Interviewer: The target is a bacterial DUF1273 domain-containing protein, possibly one domain of a longer chain. Its sequence is MVRIGVSGHMNITEPTAVKVYDAVRALLAQHDPNEVVGVSCLARGADSVFARAVLDVGGRLEVVLPSRNYRAVKVKPDHAAEFDALVERAARVRVMDFDDAGRDAYEAANEAVLGSVDRLVAVWDGAAGQSGGTASVVESARARGLPVDVIWPEGAARAAGKKQ
The binder is a nanobody, numbered sequentially along the chain shown, and the starting design reads DVQLVESGGGLVQAGGSLGLSCAASGTISDLANWGWYRQAPGKQREMVATSNPLGFTRYADSAKGRFTISRDNAKNTVYLQMNSLKPEDTAVYYCNYDPPNPGNGWDDYWGQGTQVTVSS

Folding the sequences together gives this model.
């Protein structure tokens, strides 16, 4: 079994999502699909693109959620259908023992992902970010000695600022 | 400190039905994944049905439409209703309890199994 986690940007453009999907599939193709376990928190963008690719190659999906109320409070309506479809196909769902998705809950979820994998895929433009973002997860993975595969295909872009 | 006791196995004619249950004791998380797995002689253990903490269920293709997993969190019990049984369903059936862990999640629990035999 090879256990692969994901972290990455949520606000990637649709053309970028297509390129990321293709790059993830190519990375996963290096393994027997019966031995692939993907670990994702199913955020929009990187997390969901990775999760879909894992399932499409015939791998196992495991999901980590920061809190009991995460689906109700943090999964926005325009992501909810994809989130539910992916969760339904997951082989395992871990819900961290927090009522609400605060900073400690997100940190616990990130630690659970990193503590359960052999390597990390980072969908990441290389930029420093806010505490707890992709850059911090990559730093933590590297401090643990985990290999990190950075995916940012040529022409990749983040979407313009947050709306919502 | 978690114990799982399966019950409901037995001998049944092809086309018949059986209900399995798995009662858990000890400190039981309402955030656990539950599952039924089976192992026929000479075969690897395979997933039959699972129930995740969000209430979604999954089934092996061989079980879809015939088997139903359900859970009663108040009783810490999971069930497998098996209908339209076939001789190919003959196996030892195992309950799996998989609670959340801060580590790698390999501290799941298994019952001792209950034999299901489907005669032709």
């Amino acid at each position: 079994m090879v256990r692969i986690g994901v972290s990455g940007h949520m606000n990637i453009t649709e053309p970028t999502a297509v390129k990321v999907y293709d790059a993830v599939r190519a990375l996963l193709a290096q393994h027997d699909p019966n031995e692939v376990v993907g670990v994702s928190c199913l955020a929009r963008g990187a997390d969901s693109v990775f999760a879909r690719a894992v399932l499409d190659v015939g791998g196992r999906l495991e999901v980590v959620l920061p809190s009991r109320n995460y689906r109700a409070v943090k999964v926005k309506p325009d992501h909810a259908a994809e989130f539910d479809a992916l969760v339904e196909r997951a082989a395992r769902v871990r819900v961290m023992d927090f009522d609400d998705a605060g900073r400690d809950a997100y940190e616990a979820a990130n630690e659970a992902v990193l503590g359960s994998v052999d390597r990390l895929v980072a969908v990441w433009d290389g930029a420093a970010g806010q505490s707890g973002g992709t850059a911090s997860v990559v730093e933590s993975a590297r401090a643990r000695g985990l290999p990190v595969d950075v995916i940012w295909p040529e022409g990749a872009a983040r979407a313009a600022g947050k709306k919502q | 400190d978690v114990q799982l006791v399966e019950s409901g196995g037995g001998l049944v004619q092809a086309g018949g039905s059986l209900g399995l249950s798995c009662a858990a004791s000890g400190t039981i998380s309402d955030l656990a994944n539950w599952g039924w797995y089976r192992q026929a002689p000479g075969k690897q253990r395979e997933m039959v049905a699972t129930s995740n903490p969000l209430g979604f269920t999954r089934y092996a293709d061989s079980a879809k439409g015939r088997f139903t997993i359900s859970r009663d969190n108040a009783k810490n019990t999971v069930y497998l209703q098996m209908n339209s049984l076939k001789p190919e369903d003959t196996a030892v059936y195992y309950c799996n309890y998989d609670p959340p862990n801060p580590g790698n999640g390999w501290d799941d629990y298994w019952g001792q199994g209950t034999q299901v035999t489907v005669s032709s």
How does it sit?

Designer: Every structure and binding effect we discuss is computed by a model, and none is an experimental finding. In the starting pose, the binder's three loops lie across a strand running from the target's Arg92 to Val95, and reach the helix around Val87. In the first loop, Asp30 forms a salt bridge with the target's Arg68, Leu31 packs on Arg68, Val95 and Asp97, and Asn33 hydrogen-bonds to the backbone of Val93. In the second, Pro53 lies on Val93 and Val95, Leu54 on Leu65, and Phe56 on Asp84, Val87 and Glu88. In the third, Asp98 pairs with Arg92, while the backbones of Gly103, Asn104 and Gly105 bond to Arg94 or Arg92.

Interviewer: Take Arg58Tyr, Asn101Tyr and Gly103Glu together. What do the old residues do?

Designer: Arg58 packs on the target's Arg89 and Ala90, Asn101 just grazes Arg94, and Gly103 gives a backbone hydrogen bond to Arg94. With all three substitutions, predicted affinity is much lower, so the starting design remains the running best. Tyr58 keeps its neighbors and adds Ala91, and Tyr101 reaches Met96 and Ala112, but Glu103 finds no steady partner. The binder also shifts, and Leu31, Leu54 and Phe56 each lose a contact. The new aromatic contacts probably don't repay that loss.

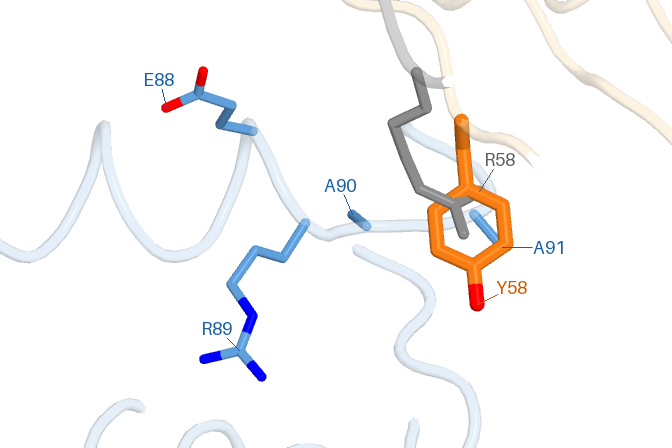
Arg58Tyr beside the target's Glu88, Arg89, Ala90 and Ala91, with the old side chain in gray, the new one in orange and the target in blue. Only one of the repeated predictions is pictured each time, with dashes for its possible hydrogen bonds; only those that persist from model to model count as bonds in the text.

Interviewer: Next, Asp30Gly, Gly103Gln and Gly105Tyr. What is at stake?

Designer: Asp30 holds the salt bridge with Arg68, while Gly103 and Gly105 make backbone hydrogen bonds to Arg94 and Arg92. This design comes out behind in the prediction, and nothing is carried forward. Gly30 and Gln103 make no steady contact, and Tyr105 only brushes Arg94. A likely factor is that glycine has no charge to offer Arg68, though the three changes can't be separated.

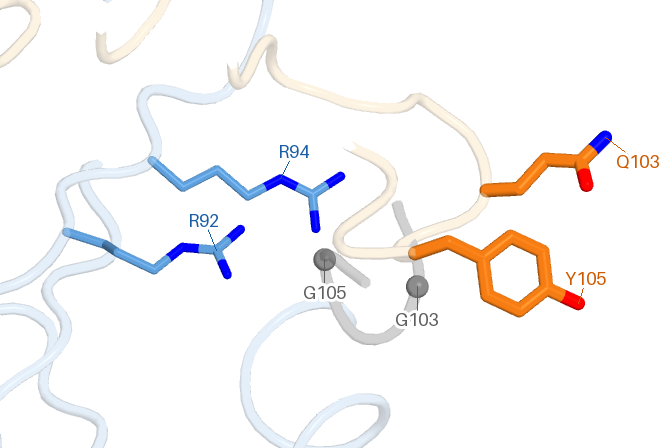
Gly105Tyr and Gly103Gln near the target's Arg92 and Arg94.

Interviewer: What about Asp30Tyr with Asn52Phe and Pro53Met?

Designer: These replace the Arg68 salt bridge, Asn52's packing on Val93, and Pro53's packing on Val93 and Val95. The trio is predicted to weaken binding greatly, leaving the running best unchanged. The model can't place this variant with confidence, so its contacts can't be read. One plausible factor is the lost negative charge opposite Arg68.

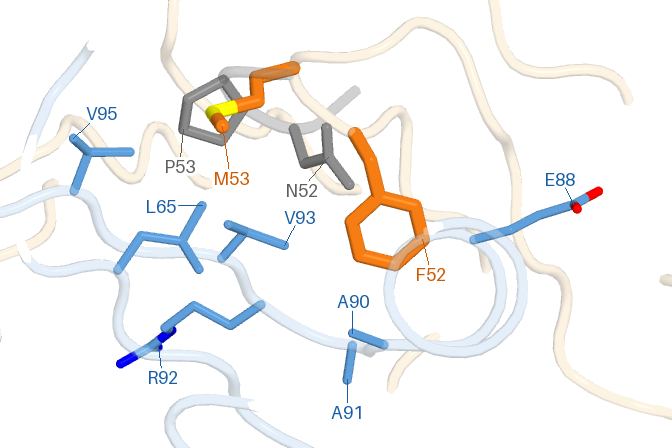
Asn52Phe and Pro53Met over the target's Leu65, Glu88, Ala90, Ala91, Arg92, Val93 and Val95.

Interviewer: Then Leu31Ile, Asn52Met and Pro102Gly, which look gentler on paper.

Designer: Leu31 touches Arg68, Val95 and Asp97, Asn52 touches Val93, and Pro102 has no steady contact. Predicted affinity nonetheless decreases sharply, and the substitutions are dropped. Ile31 and Met52 keep the same target neighbors, and Gly102 still has none. Elsewhere, Asn33 loses its packing on Arg92 and Leu54 its packing on Leu65. Those losses may contribute, but the contacts don't fully explain so large a drop.

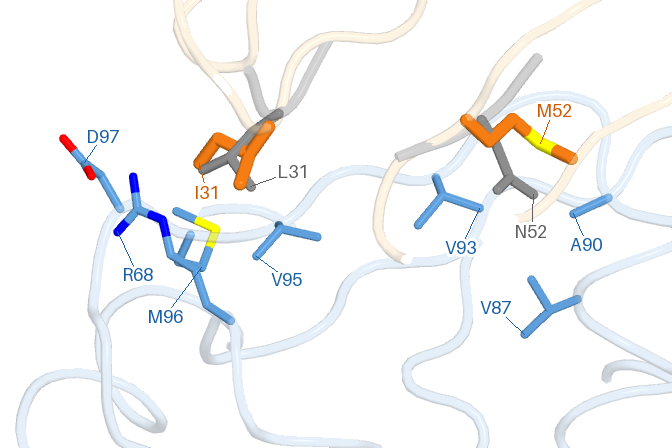
Leu31Ile and Asn52Met near the target's Arg68, Val87, Ala90, Val93, Val95, Met96 and Asp97.

Interviewer: Pro53Leu, on its own?

Designer: Pro53 rests on Val93 and Val95, and leucine is also hydrophobic. Even so, this single substitution is expected to hurt badly, and proline stays. No trustworthy pose emerges for Leu53, so its contacts are unknown. Since greasiness is preserved, the rigid shape of proline may be what matters here.

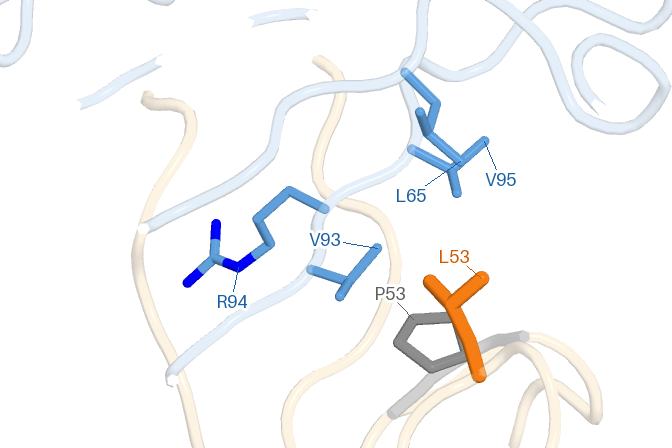
Pro53Leu facing the target's Leu65, Val93, Arg94 and Val95.

Interviewer: And Leu31Tyr, Gly103Asn and Asn104Trp as a set?

Designer: Leu31 packs on Arg68, Val95 and Asp97, while Gly103 and Asn104 both bond to Arg94 through their backbones. The set is predicted to weaken binding, so the running best holds. Tyr31 keeps only Arg68, and Asn103 touches nothing steadily. Trp104 packs on Glu111 and Ala112, but the binder moves and Asp30 loses its salt bridge. The large tryptophan may favor that shifted pose, at the expense of the first loop.

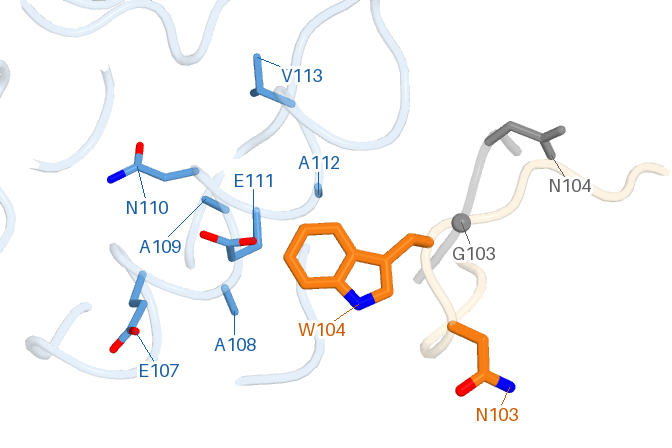
Asn104Trp and Gly103Asn by the target's Glu107 to Val113, with the old binder laid onto the new pose.

Interviewer: Consider Pro53Phe, Leu54Ile and Pro100Gln.

Designer: Pro53 covers Val93 and Val95, Leu54 packs on Leu65, and Pro100 barely meets Val95. Predicted affinity is far lower with these three, and none is kept. Again the model commits to no clear pose. Phenylalanine is hydrophobic but much bulkier than proline, which could crowd this spot, though the other two changes may share the blame.

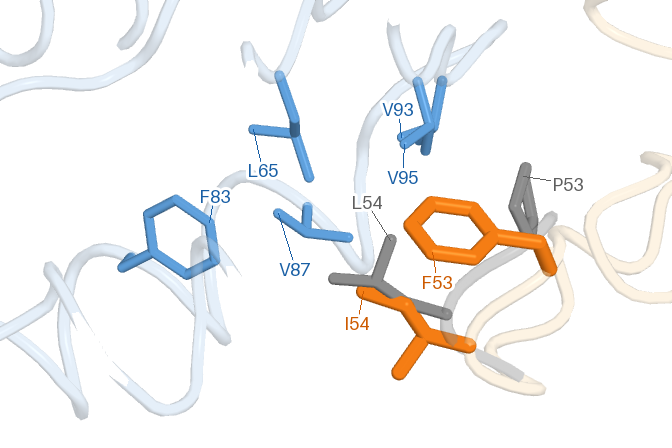
Pro53Phe and Leu54Ile against the target's Leu65, Phe83, Val87, Val93 and Val95.

Interviewer: How about polar replacements, namely Leu31Asn, Asn52Gln and Gly105Asp?

Designer: They replace Leu31's packing on Arg68, Val95 and Asp97, Asn52's packing on Val93, and Gly105's backbone hydrogen bond to Arg92. The design falls far behind in the prediction, and the running best stays put. With no confident pose, the new contacts are undefined. Polar asparagine is probably a poorer match than leucine for Val95, but its share can't be isolated.

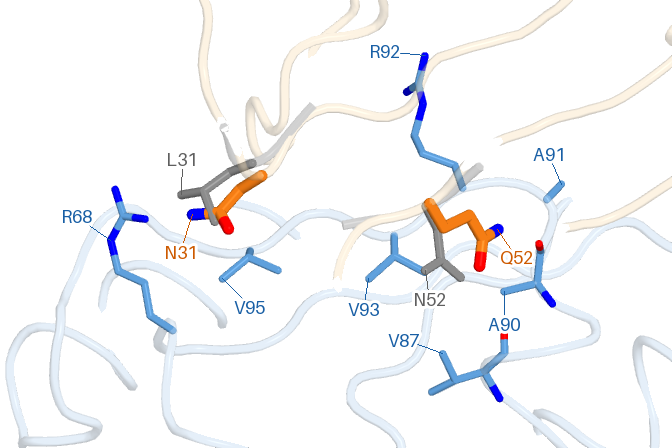
Leu31Asn and Asn52Gln laid onto the earlier pose, near the target's Arg68, Val87, Ala90, Ala91, Arg92, Val93 and Val95.

Interviewer: Pro102Ala alone: does a residue without a steady contact matter?

Designer: Here it hardly does. Predicted affinity is essentially unchanged, and proline is retained because alanine offers no gain. Ala102 just grazes Arg94, while Leu31 loses its contact with Asp97. Alanine is small and uncharged, so it probably adds little on its own.

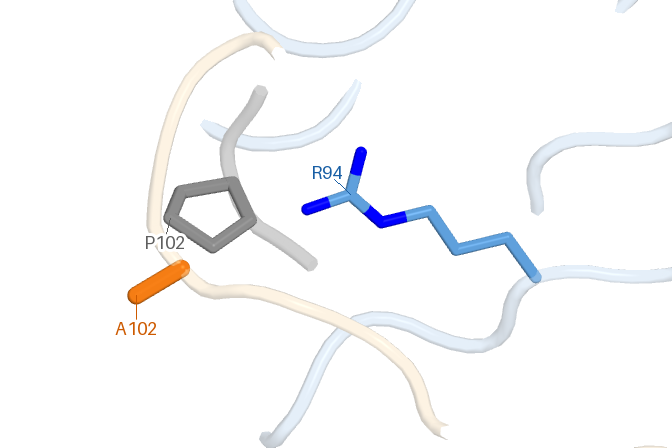
Pro102Ala near the target's Arg94.

Interviewer: Leu31Asp would put an acid near Arg68. Leu31 already packs there, and on Val95 and Asp97. Does the charge pay?

Designer: Predicted affinity is lower, so leucine remains. Asp31 does form a salt bridge with Arg68 and still packs on it and Val95, but Asp30 loses its own salt bridge with that arginine. The likely reading is that the new charge replaces an existing attraction instead of adding one, while giving up a hydrophobic side chain.

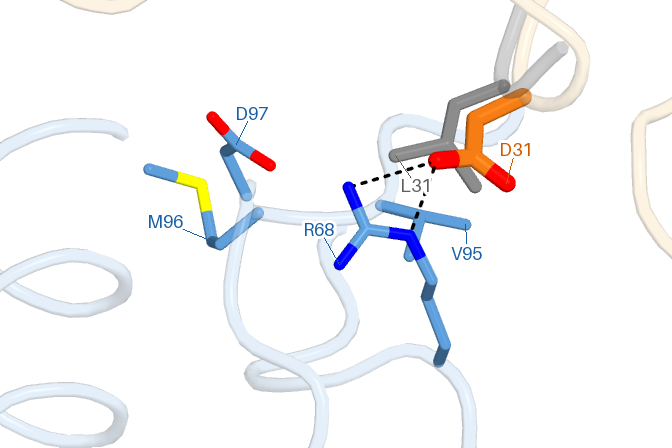
Leu31Asp near the target's Arg68, Val95, Met96 and Asp97.

Interviewer: Now Asp30Ser, Leu31Asn and Gly103Ser together.

Designer: The old residues supply the Arg68 salt bridge, the packing on Arg68, Val95 and Asp97, and a backbone hydrogen bond to Arg94. The combination is expected to hurt, and isn't carried forward. Ser30 and Ser103 have no steady target contact, and Asn31 keeps only Arg68. Leu54 gains Phe83, which evidently doesn't compensate. Losing both charge and greasy surface in the first loop probably contributes.

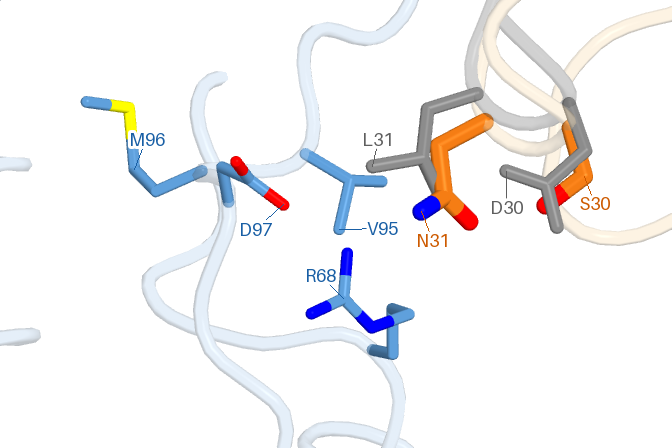
Leu31Asn and Asp30Ser near the target's Arg68, Val95, Met96 and Asp97.

Interviewer: In the third loop, Pro100Ala, Asn101Asp and Pro102Ile. Is there room to gain there?

Designer: Pro100 and Asn101 only graze Val95 and Arg94, and Pro102 has no steady partner. The variant nevertheless comes out behind in the prediction, and the running best is unchanged. Ala100 now packs on Arg92 and Arg94, Asp101 brushes both, and Ile102 packs on Arg94, Ala112 and Ser116. Leu54 also gains Phe83, while Leu31 loses Asp97. These contacts mostly look favorable, so they don't explain the result.

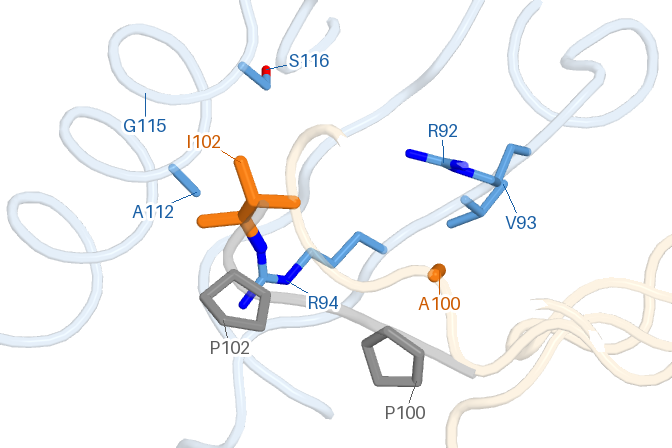
Pro102Ile and Pro100Ala by the target's Arg92, Val93, Arg94, Ala112, Gly115 and Ser116, with the old binder laid onto the new pose.

Interviewer: Leu31Phe keeps a hydrophobic side chain where leucine meets Arg68, Val95 and Asp97. What happens?

Designer: It is predicted to weaken binding, and leucine stays. Phe31 packs only on Arg68. The pose shifts, Asp30 loses its salt bridge, Asn33 its packing on Arg92, and Phe56 its contact with Asp84. Phenylalanine's extra bulk is a plausible cause.

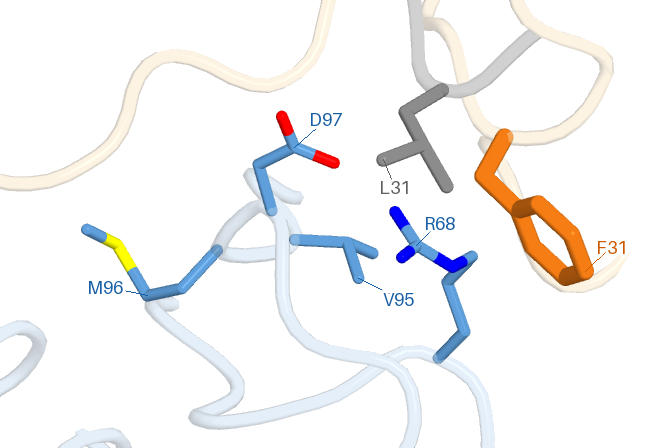
Leu31Phe near the target's Arg68, Val95, Met96 and Asp97.

Interviewer: And Asn33Arg, with Gly103Ser and Gly105Ile?

Designer: Asn33 packs on Arg92 and Val93 and hydrogen-bonds to the backbone of Val93, and the two glycines bond through their backbones to Arg94 and Arg92. Predicted affinity drops by a wide margin, so all three are set aside. The pose is too uncertain to list contacts. Arginine beside the target's Arg92 would put like charges together, a probable but unisolated problem.

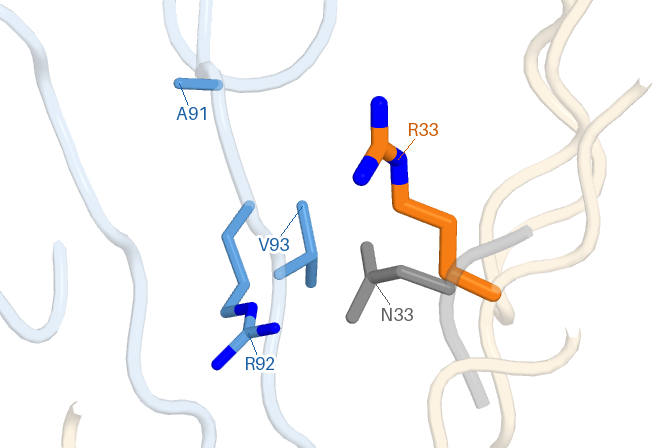
Asn33Arg near the target's Ala91, Arg92 and Val93.

Interviewer: Phe56Lys offers a positive charge close to Asp84 and Glu88, where phenylalanine packs, along with Val87. Is that a fair trade?

Designer: Not in the prediction: affinity is much lower, and Phe56 stays. Lys56 merely skims Val87 and pairs with neither acid, and Asn33 loses its packing on Arg92. The flexible, charged chain likely can't replace the broad hydrophobic surface of an aromatic ring.

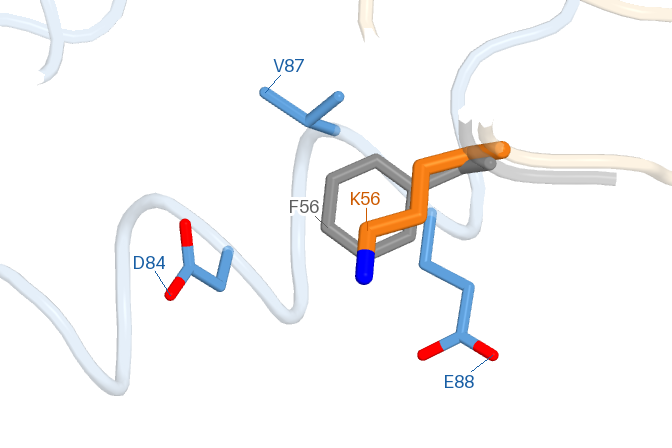
Phe56Lys near the target's Asp84, Val87 and Glu88.

Interviewer: Asp108Glu keeps the charge and lengthens the side chain. Asp108 has no steady contact, so does it matter?

Designer: Considerably. It is predicted to strengthen binding by a large step, and Asp108Glu becomes the running best. Glu108 forms a salt bridge with Arg92, Pro100 now packs on Arg94, Asn104 packs on Ala112, and Gly105's backbone bonds to Arg94. The longer acid probably reaches an arginine that aspartate can't.

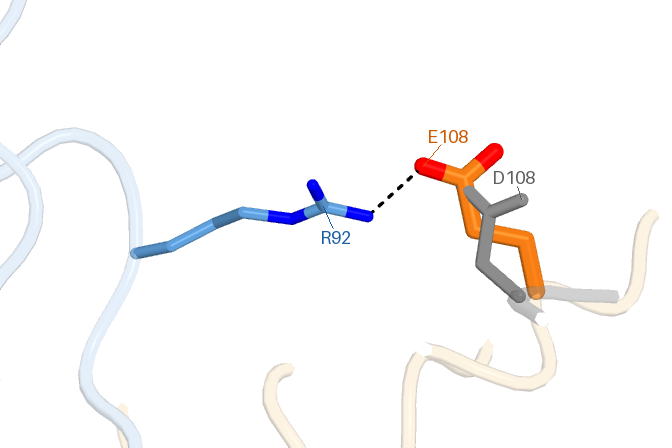
Asp108Glu near the target's Arg92.

Interviewer: From there, Pro99Val, Asn104Gly and Glu108Ser. That last one removes the new acid, doesn't it?

Designer: It does. Glu108 holds the salt bridge with Arg92, Asn104 bonds to Arg94 through its backbone and packs on Ala112, and Pro99 has no steady contact. Even so, predicted affinity increases again, plainly though by a smaller step, and all three substitutions are carried into the running best. Gly104 keeps the backbone bond, Val99 still touches nothing steadily, and Ser108 only grazes Arg92. Asp98 now packs on Arg92. That may offset part of the lost charge, but the contacts don't show which substitution helps.

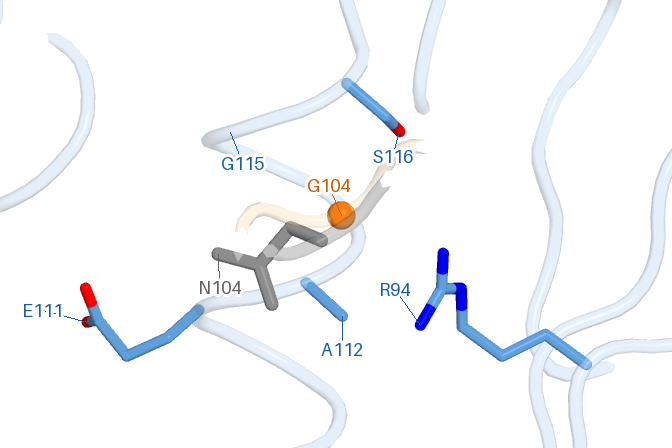
Asn104Gly near the target's Arg94, Glu111, Ala112, Gly115 and Ser116.

Interviewer: So which design stands as the overall best?

Designer: This last one, with a predicted affinity far higher than the start's. It differs from the start by Pro99Val, Asn104Gly and Asp108Ser, and its predicted pose is confident. The full sequence is DVQLVESGGGLVQAGGSLGLSCAASGTISDLANWGWYRQAPGKQREMVATSNPLGFTRYADSAKGRFTISRDNAKNTVYLQMNSLKPEDTAVYYCNYDVPNPGGGWDSYWGQGTQVTVSS

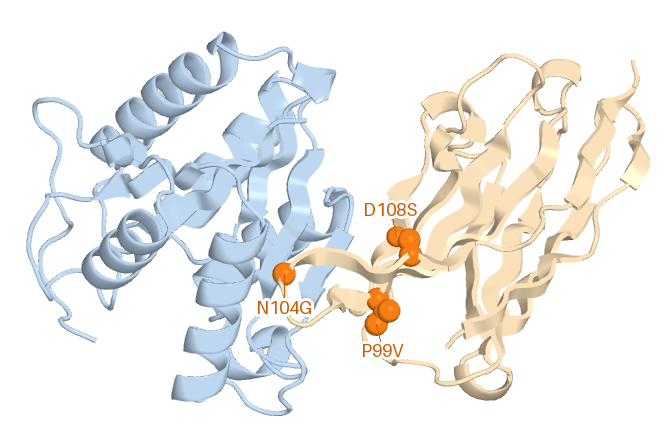
The whole final complex, with the target in pale blue, the binder in pale orange and the side chains that differ from the start as orange spheres.

Interviewer: What, then, does this target want from a binder?

Designer: The predictions favor acids facing its arginines: Asp30 for Arg68 and Asp98 for Arg92. Every design that replaces Asp30 fares worse, though always alongside other changes, and Asp98 is never varied. A second acid at 31 doesn't help. At 108, glutamate helps alone, yet serine is tolerated in the final combination, so an acid there isn't essential.

They also favor compact hydrophobic contacts. Leucine suits position 31, where aspartate and phenylalanine each do worse alone. Proline suits 53, where leucine alone is costly, and the bulkier phenylalanine and methionine fail in combinations. Phe56 should stay aromatic as far as we can tell, since lysine is the only alternative tried. Asn33 and Asn52 are best kept, though their replacements are tested only in groups.

In the third loop, backbone hydrogen bonds to Arg94 matter more than large side chains appear to. Glycine is the cautious choice at 103 and 105, where every replacement sits in a losing combination, and it works at 104 in the final design. Position 102 tolerates alanine but shows no gain. What to avoid is bulk that shifts the pose, positive charge beside Arg92, and trading a settled contact for one that merely looks attractive.